Interviewer: This site on plastocyanin from Halobacteriales mixes nonpolar prolines, isoleucine and valine with histidines, asparagines and charged arginines. How does a minibinder cover the greasy parts while satisfying their polar neighbors?

The target is: MTGSTRRRVLAGLGAAATGALAGCSGDGPEGDVQVGPGGANAFDPEEHTVGVGGTVTWVFASPNHNVSGVPDHSPRTSIPDGTDPFASYGVDGSPNETAEQGSTFEHTFETPGEYTYVCIPHVRQGMVGTIVVEE

The starting binder is: QMTPEEFLNKYGDEVYEELKKYSDGSYEELYDLFYDFVEKKGIDAGMNQDEKDKFMKDHFDEIYDFYKKKKAQ

Predicted starting complex, target first:
Amino acid sequence: MTGSTRRRVLAGLGAAATGALAGCSGDGPEGDVQVGPGGANAFDPEEHTVGVGGTVTWVFASPNHNVSGVPDHSPRTSIPDGTDPFASYGVDGSPNETAEQGSTFEHTFETPGEYTYVCIPHVRQGMVGTIVVEE
Amino acid sequence: QMTPEEFLNKYGDEVYEELKKYSDGSYEELYDLFYDFVEKKGIDAGMNQDEKDKFMKDHFDEIYDFYKKKKAQ
Repeated sequence: MTGSTRRRVLAGLGAAATGALAGCSGDGPEGDVQVGPGGANAFDPEEHTVGVGGTVTWVFASPNHNVSGVPDHSPRTSIPDGTDPFASYGVDGSPNETAEQGSTFEHTFETPGEYTYVCIPHVRQGMVGTIVVEE
Repeated sequence: QMTPEEFLNKYGDEVYEELKKYSDGSYEELYDLFYDFVEKKGIDAGMNQDEKDKFMKDHFDEIYDFYKKKKAQ
């Protein structure tokens, strides 16, 4: 008889003990990688790991950025042989297009490997990121 | 502010000569070279980063198209 679970009433202010103050407010868009947090020319985290078949969500925290894993658009990108390129502007779109602040971009990674991507307008300022896709 | 067409009329040939030094450049490489050109000529003097980003967004696609057309001749 293991399925009968009734939570005991937690006396006191269990909510105060949860640490929800640190991360549960949810004031901004949720995602795996922040693009341009605080207006910086950076991806945060710079490196993110996902399993095969995992979807990565980029959240545009400031204007004037994009996400580009398209080797034909930049030699600073690198994707495993035989894999599909990805771009927030669409791989057939203009690499000059930037995403609206507060929007998101998603890509699902099916092949293990290391994917180096950039923000086209800000490669010059070192805006480069990495997705590591693990078996 | 100078329109993209006015910019090309004034600077287009000079931009082409500078960019063609790296003639097989991808979109992003040509973007960076144009950014360097704008800085070297002082065209972005007094601009903050948002203004520089807007200038590049407004002008670069016409520069890129001009470069590609001239290179193909």

Designer: It needs a close fit, and partners for polar groups that lose their water. Every effect on binding discussed here is a prediction from computed structures and may be mistaken.

Interviewer: The first trial changes the binder's Ser26 to Ile, Tyr27 to Phe, Tyr31 to Leu and Asp32 to Tyr. What happens?

Designer: Predicted binding is far weaker. Originally, loop residue Ser26 hydrogen-bonds to the target's His73 backbone, while Tyr27 and Tyr31 in helix 2 cover target prolines. The variant has no reliable placement, and no single mutation can be blamed.

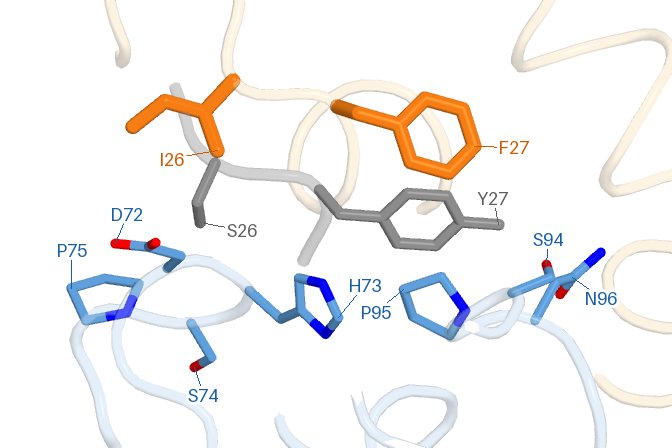
Ser26 to Ile and Tyr27 to Phe are overlaid on the earlier pose near target His73 and Pro95, with old side chains gray, new ones orange and target residues blue. Only one of the repeated predictions is pictured each time, with dashes for its possible hydrogen bonds; the text follows the consensus of the predictions, so the two can differ.

Interviewer: And Asp32 to Tyr alone?

Designer: It is expected to hurt badly. Asp32, in helix 2, only grazes the target's Arg124. Tyrosine trades charge for bulk, but without a dependable pose, the contacts do not explain the loss.

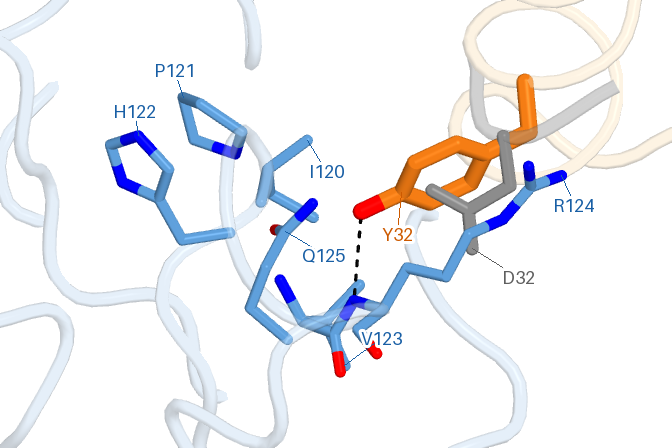
Asp32 to Tyr is shown with target residues Ile120 through Gln125.

Interviewer: What about Asp53 to Phe, in helix 3?

Designer: Predicted binding is reduced. Aspartate touches the target's Asn64 and hydrogen-bonds to its His122. Phenylalanine only rests against His122, suggesting that a polar partner matters here.

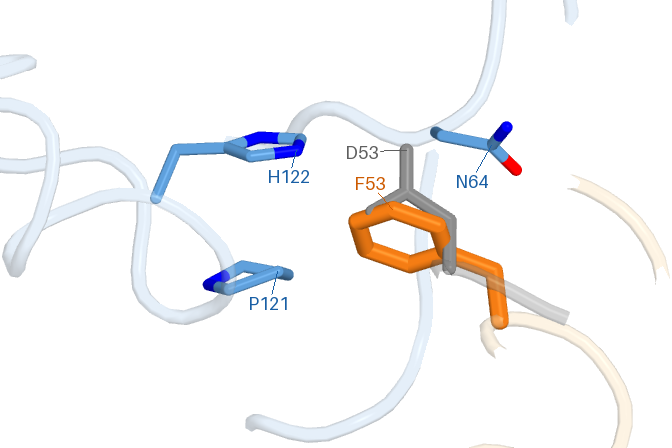
Asp53 to Phe appears beside target Asn64, Pro121 and His122.

Interviewer: Glu39 to Tyr with Lys57 to Pro?

Designer: The pair is predicted to destabilize the complex greatly, leaving its arrangement uncertain. Glu39 normally forms a salt bridge with target Arg124, and Lys57 hydrogen-bonds to target Asn96 and Thr98. Tyrosine cannot keep that bridge, and proline may distort helix 3.

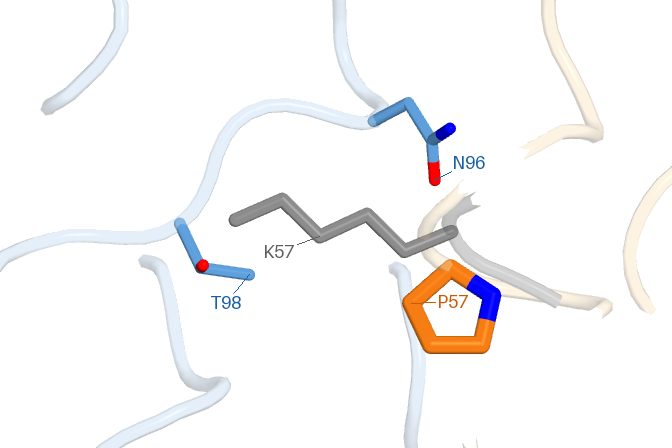
Lys57 to Pro is overlaid on the earlier pose near target Asn96 and Thr98.

Interviewer: How do Ser26 to Asn and Phe60 to Tyr fare?

Designer: Predicted binding is much weaker, with no clear docking position. Asparagine may fit less well than serine against target His73. Phe60 only brushes target Asn96, but its mutation could also contribute.

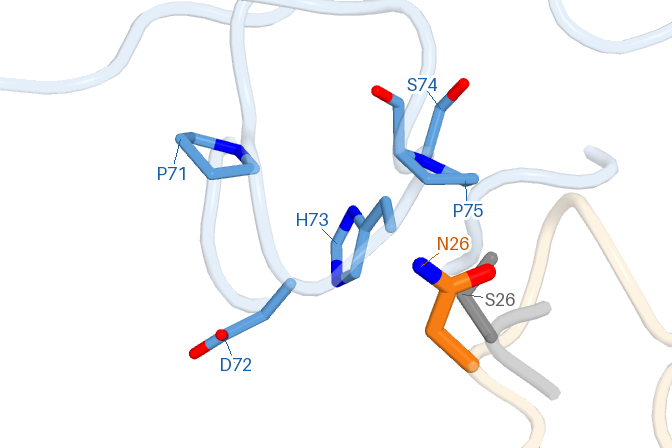
Ser26 to Asn is shown with target residues Pro71 through Pro75.

Interviewer: Tyr31 to Trp?

Designer: That is predicted to be strongly deleterious. Tyr31 lies against the target's Pro121, a common pairing of aromatic and proline rings. The larger indole may not fit, though there is no trustworthy pose to confirm it.

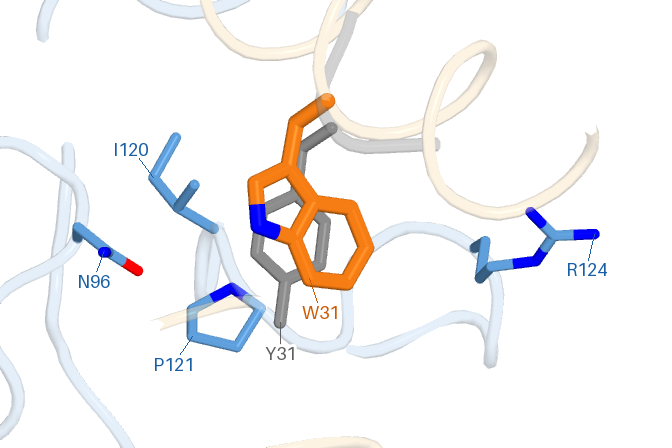
Tyr31 to Trp appears near target Ile120, Pro121 and Arg124.

Interviewer: Glu29 to Tyr?

Designer: Predicted binding is sharply reduced, and the binder's position becomes uncertain. Glu29, early in helix 2, touches target Pro75. Its negative charge may suit this area, which includes the target's Arg76.

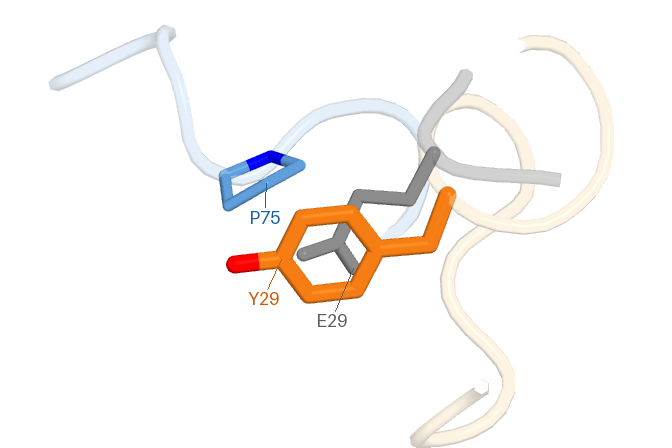
Glu29 to Tyr is shown beside target Pro75.

Interviewer: What does Tyr27 to Glu do?

Designer: It is expected to hurt greatly. The ring covers the target's Pro95, Asn96 and Ile120. No convincing pose emerges with glutamate, plausibly because a carboxylate is costly to bury against a largely nonpolar patch.

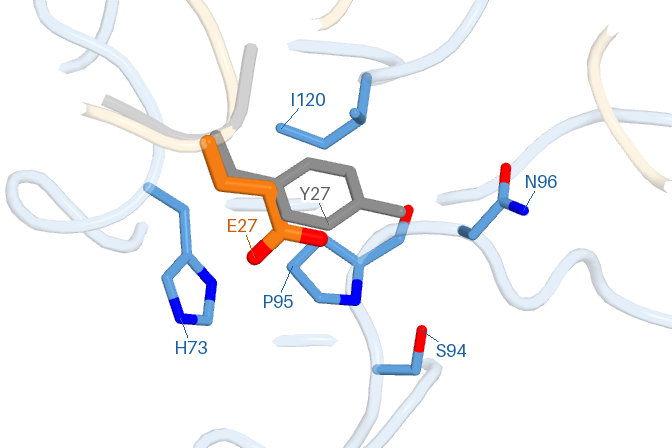
Tyr27 to Glu is overlaid on the earlier pose near target Pro95, Asn96 and Ile120.

Interviewer: Tyr35 to Leu and Asp36 to Thr, both in helix 2?

Designer: Predicted binding is weaker. Leucine keeps the contact with target Arg124, but threonine offers that residue a hydrogen bond in place of a salt bridge. The lost charge pairing may matter, as may lost hydrogen bonds to target His73 and His122.

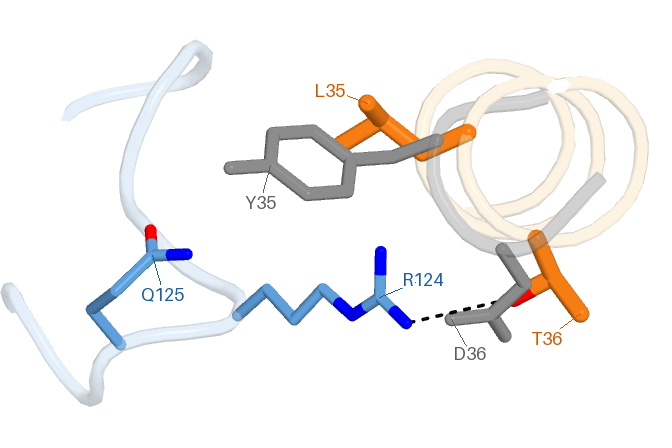
Tyr35 to Leu and Asp36 to Thr appear with target Arg124 and Gln125.

Interviewer: Gly25 to Lys, Gly46 to Lys, Asp50 to Lys and Lys54 to Asp?

Designer: Together they are predicted to be deleterious. Asp54 gains a hydrogen bond to target Asn64, but the new lysines make no lasting target contact, and Ser26 leaves target His73. Replacing flexible glycines might strain the binder's loops.

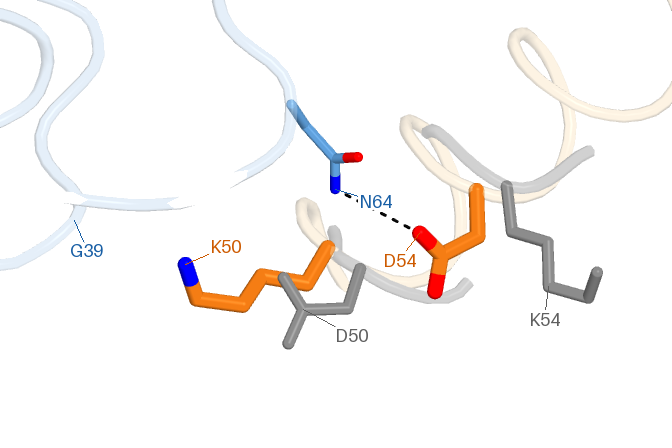
Lys54 to Asp and Asp50 to Lys are shown with target Gly39 and Asn64.

Interviewer: Tyr27 to Phe with Lys57 to Glu?

Designer: Predicted binding is reduced. Phenylalanine keeps the ring's contacts and adds target His73, while glutamate preserves the bonds to target Asn96 and Thr98. Glu39 loses its bridge to target Arg124, but other contacts form, so the cause is unclear.

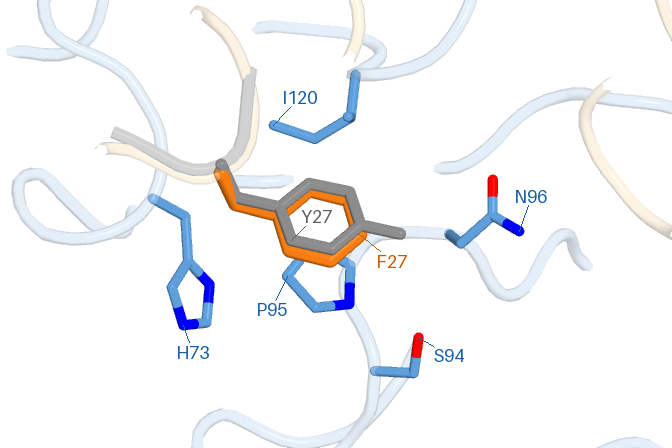
Tyr27 to Phe appears among target His73, Pro95, Asn96 and Ile120.

Interviewer: What about Ser26 to Tyr with Asp32 to Trp?

Designer: Predicted binding is far weaker, and the binder has no well-defined position. Large rings replace the small serine at target His73 and the aspartate that grazes target Arg124. Crowding at either spot is plausible, but this trial cannot tell them apart.

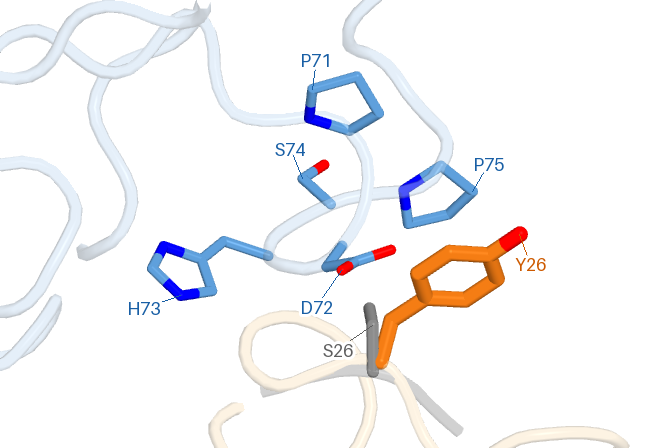
Ser26 to Tyr is shown with target residues Pro71 through Pro75.

Interviewer: Lys54 to Gln, in helix 3?

Designer: Predicted binding is improved, and this replaces the starting design as the current lead. Neither side chain steadily touches the target, so the effect seems indirect. Nearby, the binder's Met56 gains a backbone hydrogen bond to target Asn96, and Lys57 now bonds to target Asn64.

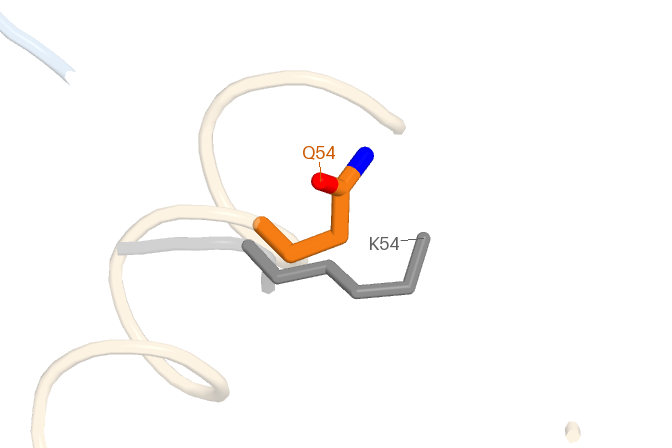
Lys54 to Gln is shown with no target residue close enough to draw.

Interviewer: On that background, Tyr27 to Asn, Glu28 to Asp, Glu39 to Gly and Lys57 to Arg?

Designer: They are predicted to destabilize the complex severely, and no pose is reliable. The set removes a ring and a salt-bridging charge, shortens the side chain meeting target Ser74, and enlarges the one beside target Thr98. Their effects cannot be separated.

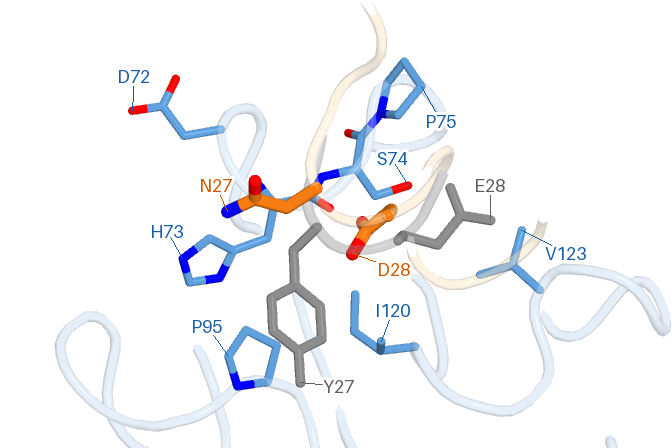
Glu28 to Asp and Tyr27 to Asn are overlaid on the earlier pose near target Ser74, Pro95 and Ile120.

Interviewer: Leu19 to Met, Tyr27 to Phe, Asp32 to Tyr and Tyr35 to Gln?

Designer: Predicted binding is stronger, and all four join Gln54 in the current lead. Where aspartate touches only target Arg124, Tyr32 also meets Val123 and hydrogen-bonds to the target backbone from Ile120 to Val123. Phe27 still covers target Pro95 and Asn96. Gln35 draws back from Arg124, Glu39 loses its bridge, and Met19, in helix 1, stays off the interface.

Tyr32 looks important, yet alone in the starting design it is predicted to hurt badly. Perhaps the smaller Gln35, a helical turn away, makes room for it, but no variant isolates that.

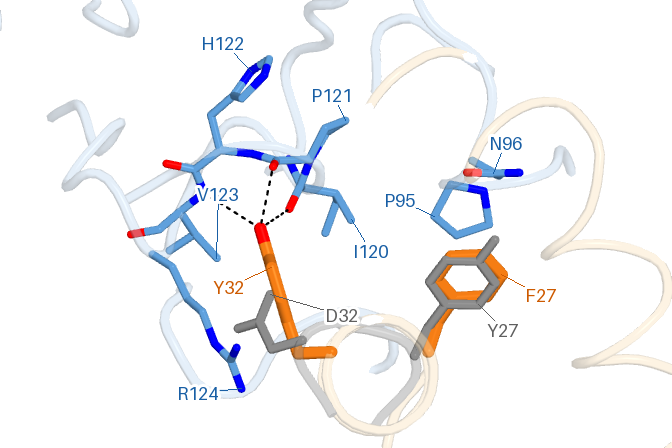
Tyr27 to Phe and Asp32 to Tyr appear with target Pro95, Asn96 and Ile120 through Arg124.

Interviewer: Ser26 to Arg, Glu28 to Asp, Asp36 to Pro and Asp61 to Pro?

Designer: Predicted binding is far weaker, with no credible placement. Asp36 normally pairs with target Arg124, and Asp61 hydrogen-bonds to target Ser94. Prolines remove those carboxylates and may disrupt both helices, while the other mutations could disturb contacts around target His73.

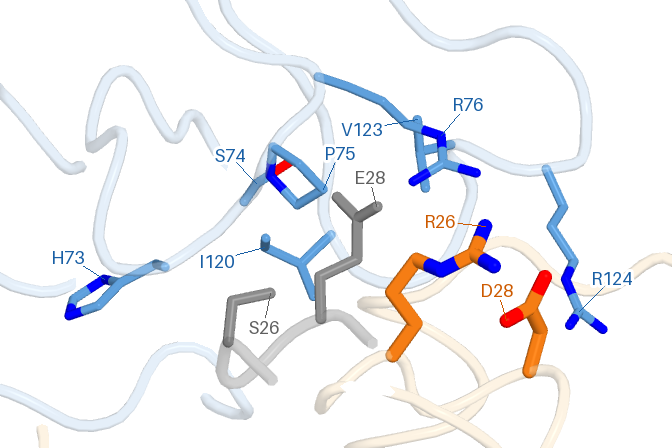
Glu28 to Asp and Ser26 to Arg are overlaid on the earlier pose near target His73 through Arg76.

Interviewer: Glu28 to Ala with Phe60 to Met?

Designer: The pair is expected to help, and both are kept. Ala28 gives up glutamate's hydrogen bond to target Ser74 and bridge to target Arg76, but retains the backbone bond with His73 and sits against Ser74 and Ile120. The binder's Glu29 takes over the bridge. Tyr32 loses most of its backbone bonding, Gln35 bonds to the target's Pro121 backbone, and Met60 only skims target Asn96. A small residue at 28 may let its neighbors settle, though either mutation could be responsible.

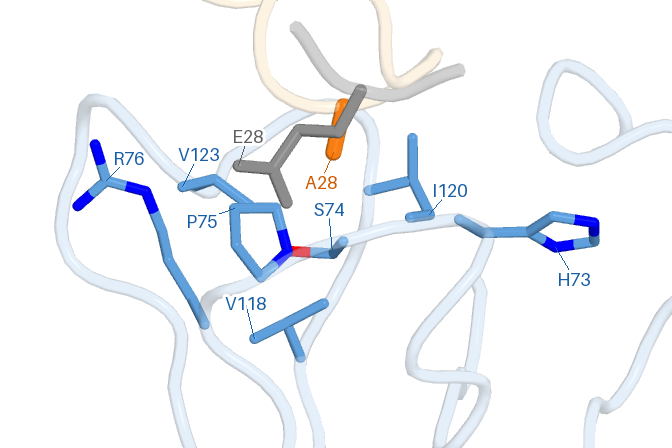
Glu28 to Ala is shown with target His73, Ser74, Arg76 and Ile120.

Interviewer: Which design is best overall?

Designer: This one, with predicted binding far stronger than at the start. It carries Met19, Phe27, Ala28, Tyr32, Gln35, Gln54 and Met60.

Its sequence is: QMTPEEFLNKYGDEVYEEMKKYSDGSFAELYYLFQDFVEKKGIDAGMNQDEKDQFMKDHMDEIYDFYKKKKAQ

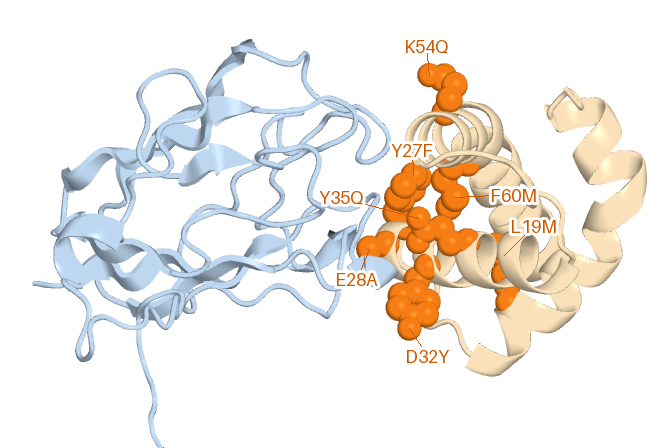
The final complex shows the target in pale blue, the binder in pale orange and the changed side chains as orange spheres.

Interviewer: So what does this target want from a binder?

Designer: The predictions favor aromatic rings along helix 2: Phe27 over target Pro95 and Ile120, Tyr31 against Pro121 and, with suitable neighbors, Tyr32 against Arg76, Val123 and Arg124. Small Ala28 and polar Gln35 accompany them, bonding to the target's backbone. Acidic side chains meet the target's arginines, Glu29 at Arg76 and Asp36 and Glu39 at Arg124, with the Glu39 bridge present again in the final model. In helix 3, polar Asp53, Lys57 and Asp61 hydrogen-bond to the target's His122, Asn64, Thr98 and Asn96.

The predictions disfavor glutamate at binder position 27, tryptophan at 31, aromatic replacements at 29 or 53 and, less certainly, helical prolines or larger residues at 26. They also favor judging a mutation in context, since the same side chain can fare very differently among new neighbors.